# Mutations in a nanobody designed against an ArsR family regulator

The starting design was a 122-residue nanobody (VHH) modelled against an ArsR family transcriptional regulator from Burkholderiaceae. All structures and binding effects described here were computed, not measured.

Target sequence: MKRTTYHGLAAAVPANLPDPLPEPAVSDLRLDAIFSALADPLRLTIVRRLLLESEAYDHPCSWFGFNRAKSSLTHHFKALREAGVIRQRQYGLERRSRVRTEDLDSRFPGLLQLVTAWDPPGNEQG

Starting nanobody: QVQLQESGGGLVQAGGSLRLSCAAAGRTFSLIRMGWFRQAPGKEREFVGTMLLVDDKTYYADSVKGRFIISRDNAKNTVYLQMNSLKPEDTAVYYCAAGIGNLRGFGSFVYWGQGTQVTVSS

Modelled complex:
């Protein structure tokens, strides 16, 4: 298995990448905790959009464009991070998120594909 | 693990067409996307196009848009690259790739084939 960085791909790794905020180690990932974190349509939407729509290494909360209070959204991202679904980093005053795709696929093959296959409910309050 | 095998490369005249195939084997149910890259001599490997496996939505590099078409055969775990209106600058080794990351992001493609040579003569 060989991995290469290419011109023409959308995202570059940020210079001076901060250390991740506290998260479970790969060996400590638990399927039940992950299911609990994903049992919310907003959290499923967050993960699905990161998997399908991302064009950058990681994304701030504002990238999602949700019509919700920021404090409410912070709790959702924290739940995903503490379950080990996303990794977050603090860039000064801004927190950004990405899916832990290799870790999750290594431990729970097919989990991420199921998230992409989920049909999100229509958004009538946007 | 996923194993990818390209086929269908060869020599073709400018203006001609060629279809590449990529057969995927192994733990393919976990894949989110498959795609094509190419590398010409002395150049960096270049994105050609990708397909999301959930809905077959495709994205292409500008240099091939309108000429190259990605499709697949779900029954055989095979993705195709139909290359039309070929030009000498399309000469390269073409690689099939597959991944679980974002569509066009860094590190999105973790599985790679060994490549197949396409040579377009003037």

Numbering is sequential along each chain, not by an antibody scheme, and residues are the nanobody's unless assigned to the target. CDR1 lay across target helix residues Leu51, Asp105, Leu112 and Thr116 and the Pro109–Gly110 loop. CDR2 met target Leu52 and Ala117, CDR3 reached target Ser54, Glu55, Thr101 and Asp105, and the framework rested against the target's N-terminal loop. Each mutant was compared with the parent sequence, the best design up to that point.

(1) L31I, L52V and F109L were combined. Leu31 (CDR1) had grazed target Gln113, Leu52 (CDR2) had rested on target Leu52, and Phe109 (CDR3) had lacked a stable partner. Predicted affinity was higher, and this mutant became the parent sequence. In a shifted pose, Leu109 lay against target His7, Gly8 and Glu102, its backbone hydrogen-bonding to Glu102, and Phe106 gained target Ala11 and Pro14. Ile31 and Val52 made little or no contact, suggesting that the better fit of CDR3 mattered most.

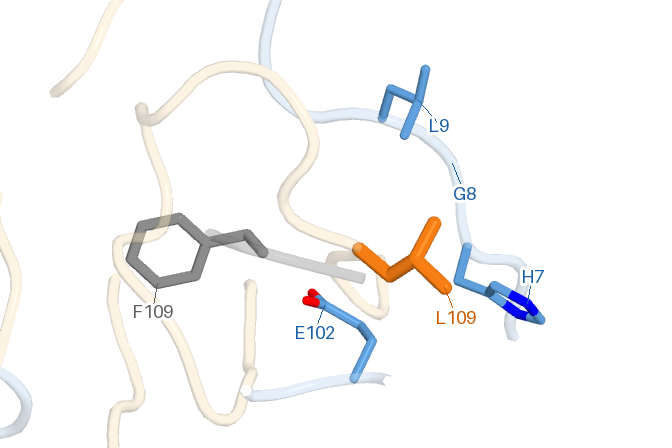
F109L beside target His7, Gly8, Leu9 and Glu102, with the old binder overlaid on the new pose (old side chain gray, new orange, target residues blue). Here and below, any dashes link polar atoms that lie close in one sampled model; the discussion ignores those that don't recur across predictions.

(2) V54F and L109F replaced CDR2 Val54, which had contacted target Leu52 and Thr116, and Leu109, which had met target His7, Gly8 and Glu102. The pair was computed to be strongly unfavorable. No reliable complex emerged; either aromatic ring may have been too bulky for a site holding an aliphatic side chain.

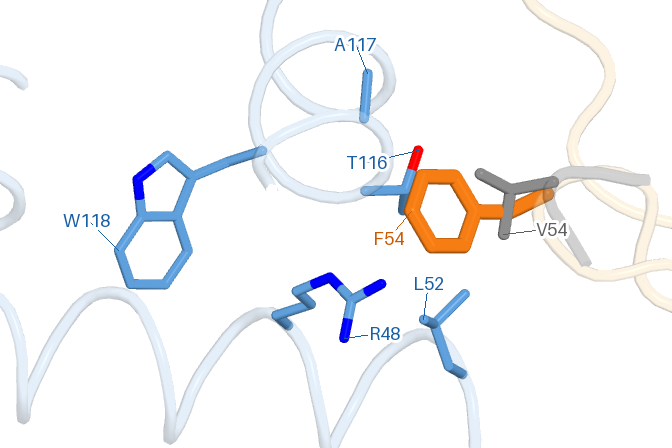
V54F overlaid on the parent's pose, near target Leu52, Thr116 and Ala117.

(3) R27W, L103Y and R104S were made together. Arg27 (CDR1) had brushed target Asp105 and Pro109; in CDR3, Leu103 had skimmed target Ala10 and Arg104 had hydrogen-bonded to the backbone of target Glu55. Predicted affinity was much lower, and the nanobody could not be placed with confidence. Removing arginines near acidic target residues was a plausible cause.

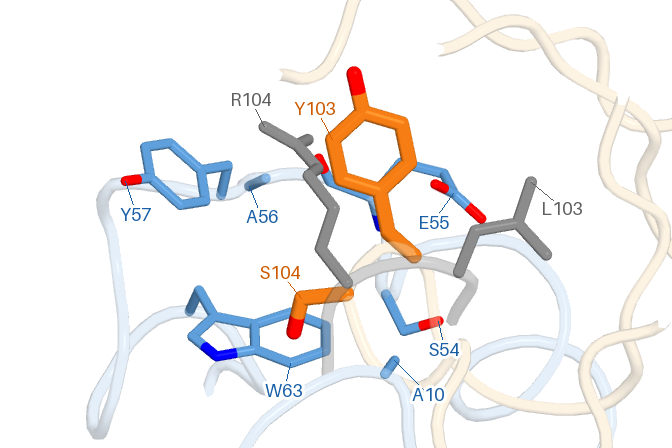
L103Y and R104S overlaid on the parent's pose, near target Ala10, Ser54 and Glu55.

(4) V52L and G105S altered Val52, lightly touching target Leu52 and Glu55, and CDR3 Gly105, lightly touching target Ala10 and Ala11. The combination was computed to be favorable and was carried forward. The restored Leu52 again rested on target Leu52, probably through its longer reach, and Ile32 regained target Thr116. Ser105 added only a glancing contact with target Arg98, but may have restrained the loop.

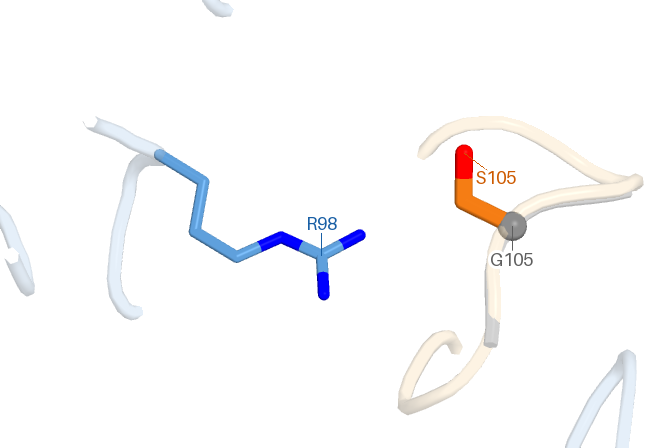
G105S beside target Arg98.

(5) S105N and Y111A changed Ser105, at the edge of target Ala10, Ala11 and Arg98, and CDR3 Tyr111, which had lain against target Thr5 and His7. This mutant had much lower predicted affinity. Ala111 made no lasting contact, Asn105 made only light ones, and the pose moved, breaking backbone hydrogen bonds from Ser108 to target Ala10 and from Leu109 to target Glu102. Losing the tyrosine ring may have loosened CDR3 from the target's N-terminal loop.

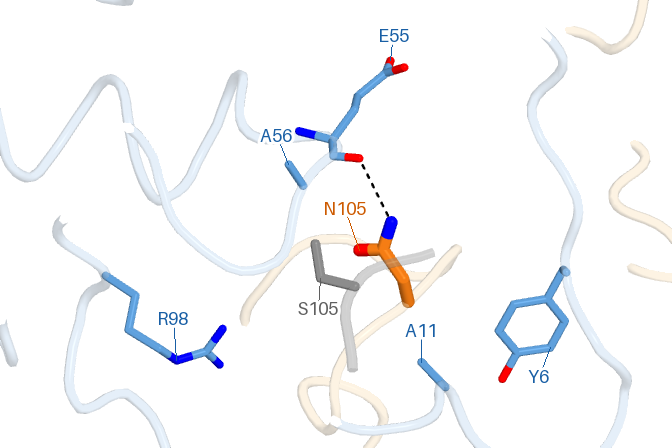
S105N among target Tyr6, Ala11, Ala56 and Arg98.

(6) S105G and L109F restored two starting residues. Ser105 had bordered target Ala10, Ala11 and Arg98, and Leu109 had engaged target His7, Gly8 and Glu102. The reversions were computed to be highly unfavorable, leaving no dependable pose. Phe109 was shared with mutant 2, suggesting a poor fit for the ring, although a more flexible Gly105 could also have contributed.

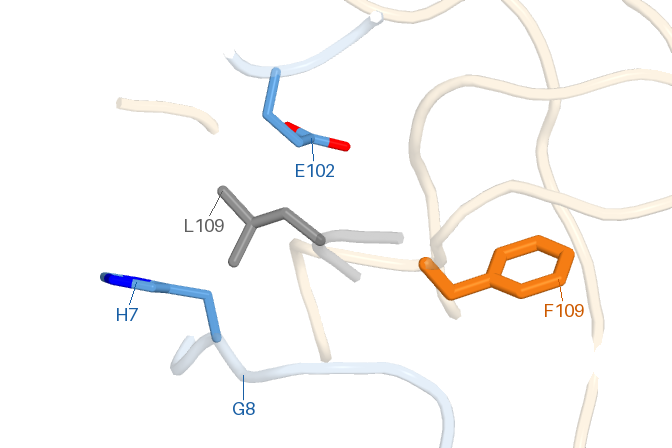
L109F overlaid on the parent's pose, beside target His7, Gly8 and Glu102.

(7) R33Y, L103F and F106L were tested together. Arg33 (CDR1) had hydrogen-bonded to the backbone of target Leu51, and Leu103 had grazed target Ala10 and Glu55. Phe106 (CDR3) had nestled among target Ala11, Val13, Pro14, Leu17 and Arg98. Predicted affinity was lower. The pose shifted, and Tyr33 and Phe103 made only faint contacts. Leu106 kept target Ala11 and a backbone hydrogen bond to target Arg98, but traded the rest for target Ala56 and Tyr57, perhaps being too small to span the hydrophobic patch.

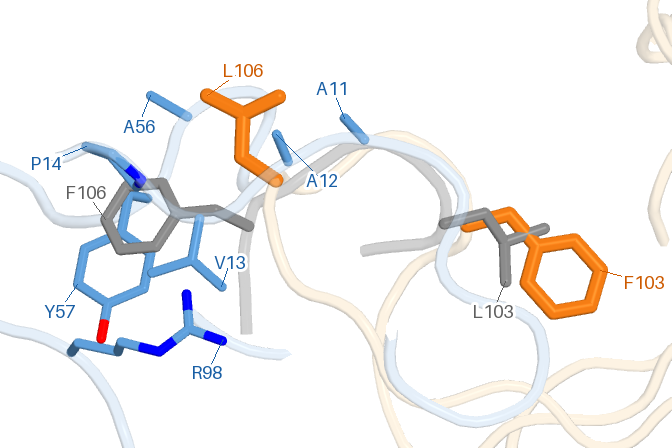
F106L and L103F with target Ala11, Val13, Pro14, Ala56, Tyr57 and Arg98.

(8) R27K and N102H replaced Arg27, then salt-bridged to target Asp105, and CDR3 Asn102, which had leaned on target Glu55. Together they were computed to be markedly unfavorable. His102 hydrogen-bonded to target Ser54, but the shorter Lys27 did not keep the salt bridge. The nanobody also moved, losing backbone hydrogen bonds to target Arg98 and Ala10, and these losses probably outweighed the local gain.

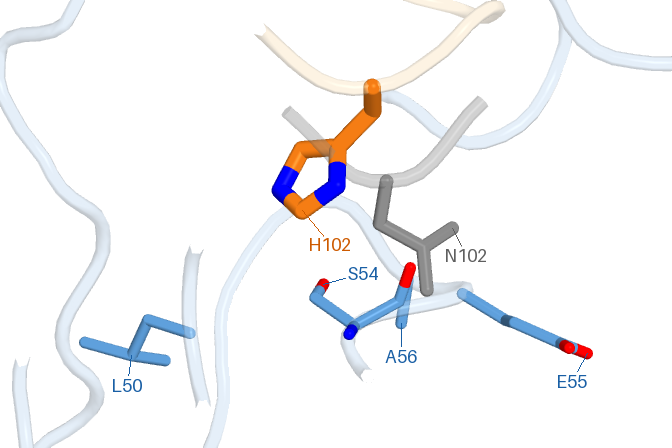
N102H beside target Ser54, Glu55 and Ala56.

(9) I31R and S105G changed two lightly engaged residues, Ile31 near target Gln113 and Ser105 near target Ala10, Ala11 and Arg98. Predicted affinity was far lower, and no binding mode was well defined. The earlier contacts did not explain this, although a long, charged arginine may have been ill suited to the nearby leucine-rich target surface.

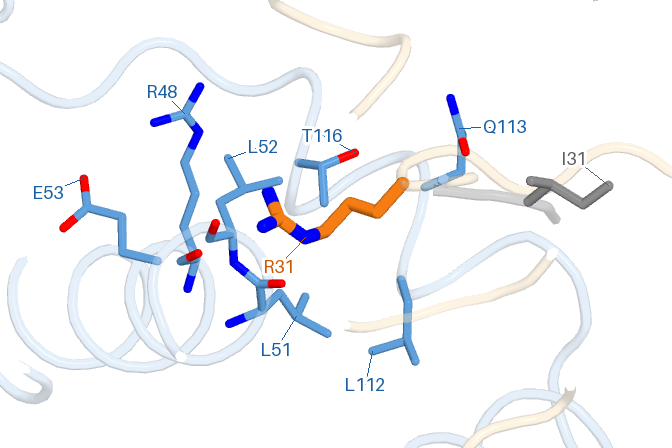
I31R overlaid on the parent's pose, near target Arg48, Leu51, Leu52, Leu112 and Gln113.

(10) F29Y and I32K altered CDR1, where Phe29 had covered target Pro109 and Gly110 and Ile32 had met target Thr116. The computed effect was unfavorable. The nanobody adopted a different pose in which neither new residue held a contact, consistent with a hydroxyl or a charge being costly on this largely nonpolar surface.

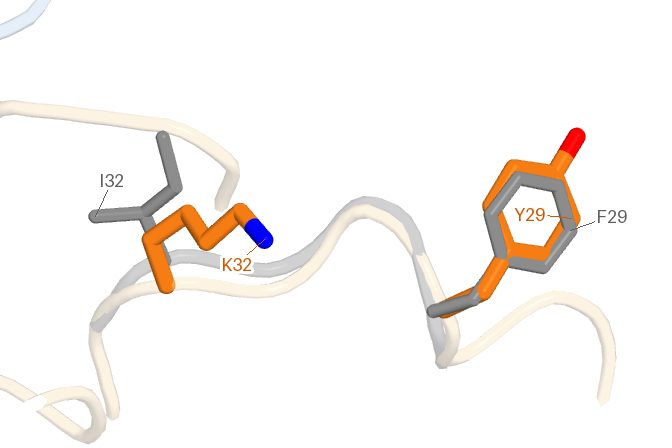
I32K and F29Y, with the old binder overlaid on the new pose and no target residue near enough to be drawn.

(11) Y59E and G101I replaced CDR2 Tyr59, which had rested on target Ala56, and CDR3 Gly101, which had just reached target Thr101. Predicted affinity was sharply lower, with no trustworthy placement. Glu59 may have been repelled by target Glu55, or the branched Ile101 may have strained the loop.

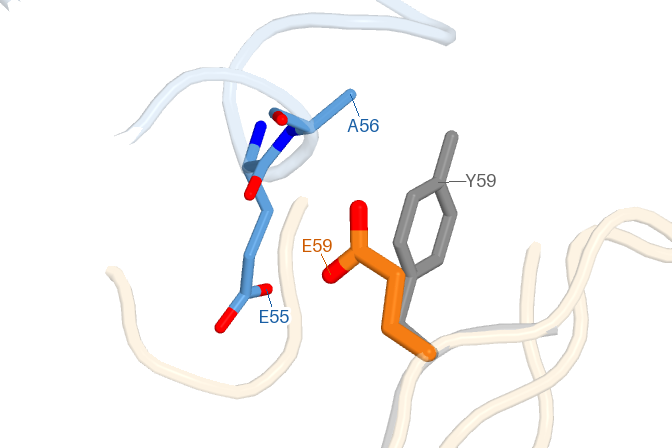
Y59E overlaid on the parent's pose, beside target Glu55 and Ala56.

(12) S30R and L109I changed CDR1 Ser30, hydrogen-bonded to target Asp105, and Leu109, set against target His7, Gly8 and Glu102. Higher predicted affinity made this the new parent sequence. Arg30 formed a salt bridge with target Asp105 and a backbone hydrogen bond to target Gln113, while Ile109 preserved most of the leucine's contacts. Ile32 also gained target Leu112. The charge pairing was the likelier source of the benefit, though it was not tested alone.

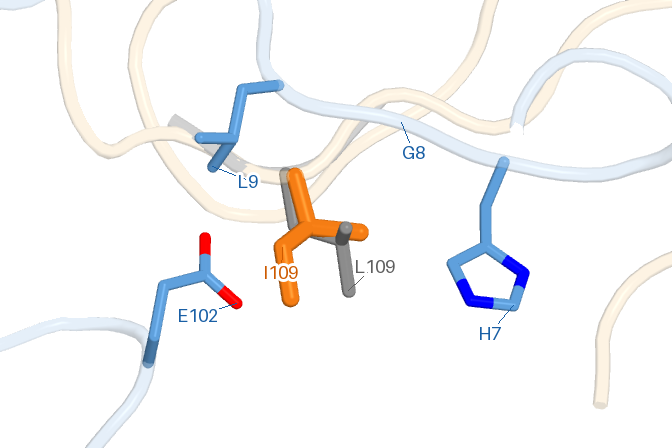
L109I beside target His7, Gly8, Leu9 and Glu102.

(13) L103I and Y111E replaced Leu103, marginally touching target Ala10, and Tyr111, lying against target His7. This pair was computed to be unfavorable. Ile103 only brushed target Leu9, Glu111 found no partner, and in the shifted pose Phe106 left target Pro14 and Leu17. As in mutant 5, the tyrosine ring may have helped to position CDR3.

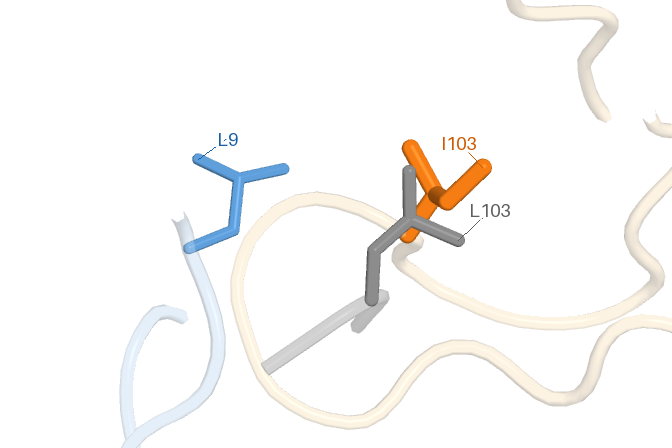
L103I beside target Leu9.

(14) R33A and V110H came next. Arg33 had hydrogen-bonded to the backbone of target Leu51; CDR3 Val110 had touched target Ala10 and shared a backbone hydrogen bond with target Gly8. Predicted affinity was higher, and both mutations were kept. Ala33 made no regular contact, but His110 lay against target Glu102 and hydrogen-bonded to it, as suits an imidazole beside a carboxylate. The pose shifted, bringing Ile32 onto target Leu51 and framework Phe37 and Phe47 onto target Tyr6 and Leu9, respectively. These gains apparently outweighed losses at Val54 and Phe106.

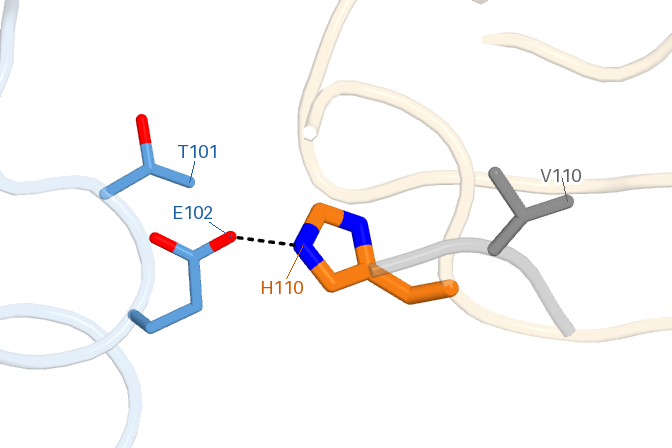
V110H beside target Thr101 and Glu102, with the old binder overlaid on the new pose.

(15) R27K and R30G replaced Arg27, which had grazed target Pro109, and Arg30, which had contacted target Pro109 and formed a salt bridge with target Asp105. The mutations were computed to be unfavorable. Lys27 had no stable partner and Gly30 merely skimmed target Gly110 and Gln113, pointing to the lost salt bridge as the main cost.

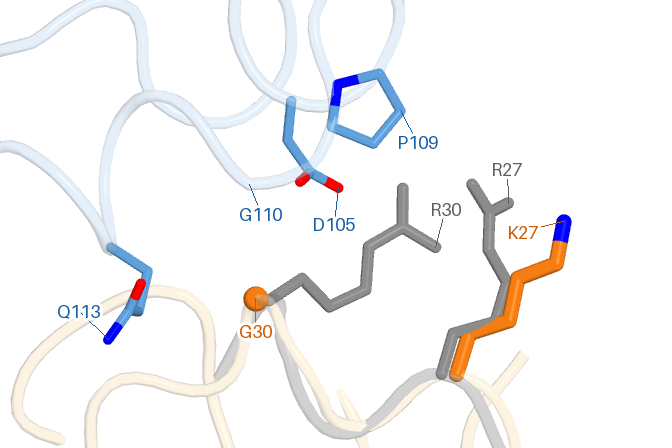
R30G and R27K near target Asp105, Pro109, Gly110 and Gln113.

Mutant 14 was the best design overall, carrying S30R, L31I, R33A, G105S, F109I and V110H. Its interface was modelled with confidence, and its predicted affinity was much higher than that of the starting design.

Final nanobody: QVQLQESGGGLVQAGGSLRLSCAAAGRTFRIIAMGWFRQAPGKEREFVGTMLLVDDKTYYADSVKGRFIISRDNAKNTVYLQMNSLKPEDTAVYYCAAGIGNLRSFGSIHYWGQGTQVTVSS

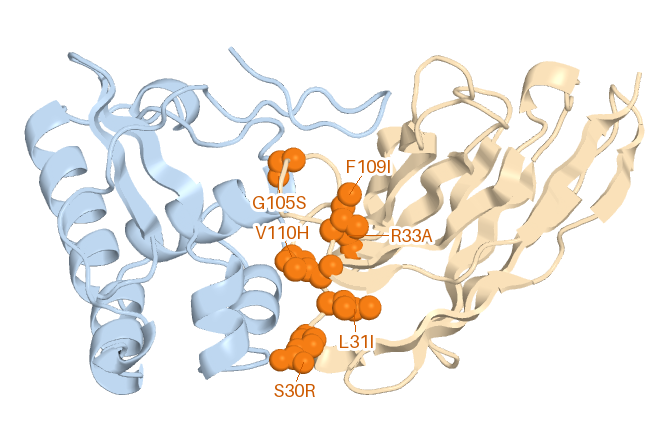
The final complex, with the target pale blue, the nanobody pale orange and side chains that differ from the start as orange spheres.

The predictions favored nonpolar side chains on the target's hydrophobic surfaces: Phe29 on target Pro109 and Gly110, Ile32 on target Leu51, Leu112 and Thr116, Leu52 on target Leu52, Ile100 by target Thr101 and Leu112, and Phe106 on target Val13 and Tyr57. The target's N-terminal loop was best matched by leucine or isoleucine at nanobody position 109, with framework aromatics covering target Tyr6 and Leu9. Acidic target residues were best paired with cationic or hydrogen-bonding partners: Arg30 for target Asp105, Arg104 for target Glu55 and His110 for target Glu102.

The predictions disfavored mutants that placed a charge at nanobody position 31, 32 or 59, restored Phe109 or Gly105, shrank Phe106, or removed Tyr111 or Arg30. Because every mutant combined mutations, these preferences remained inferences about individual positions.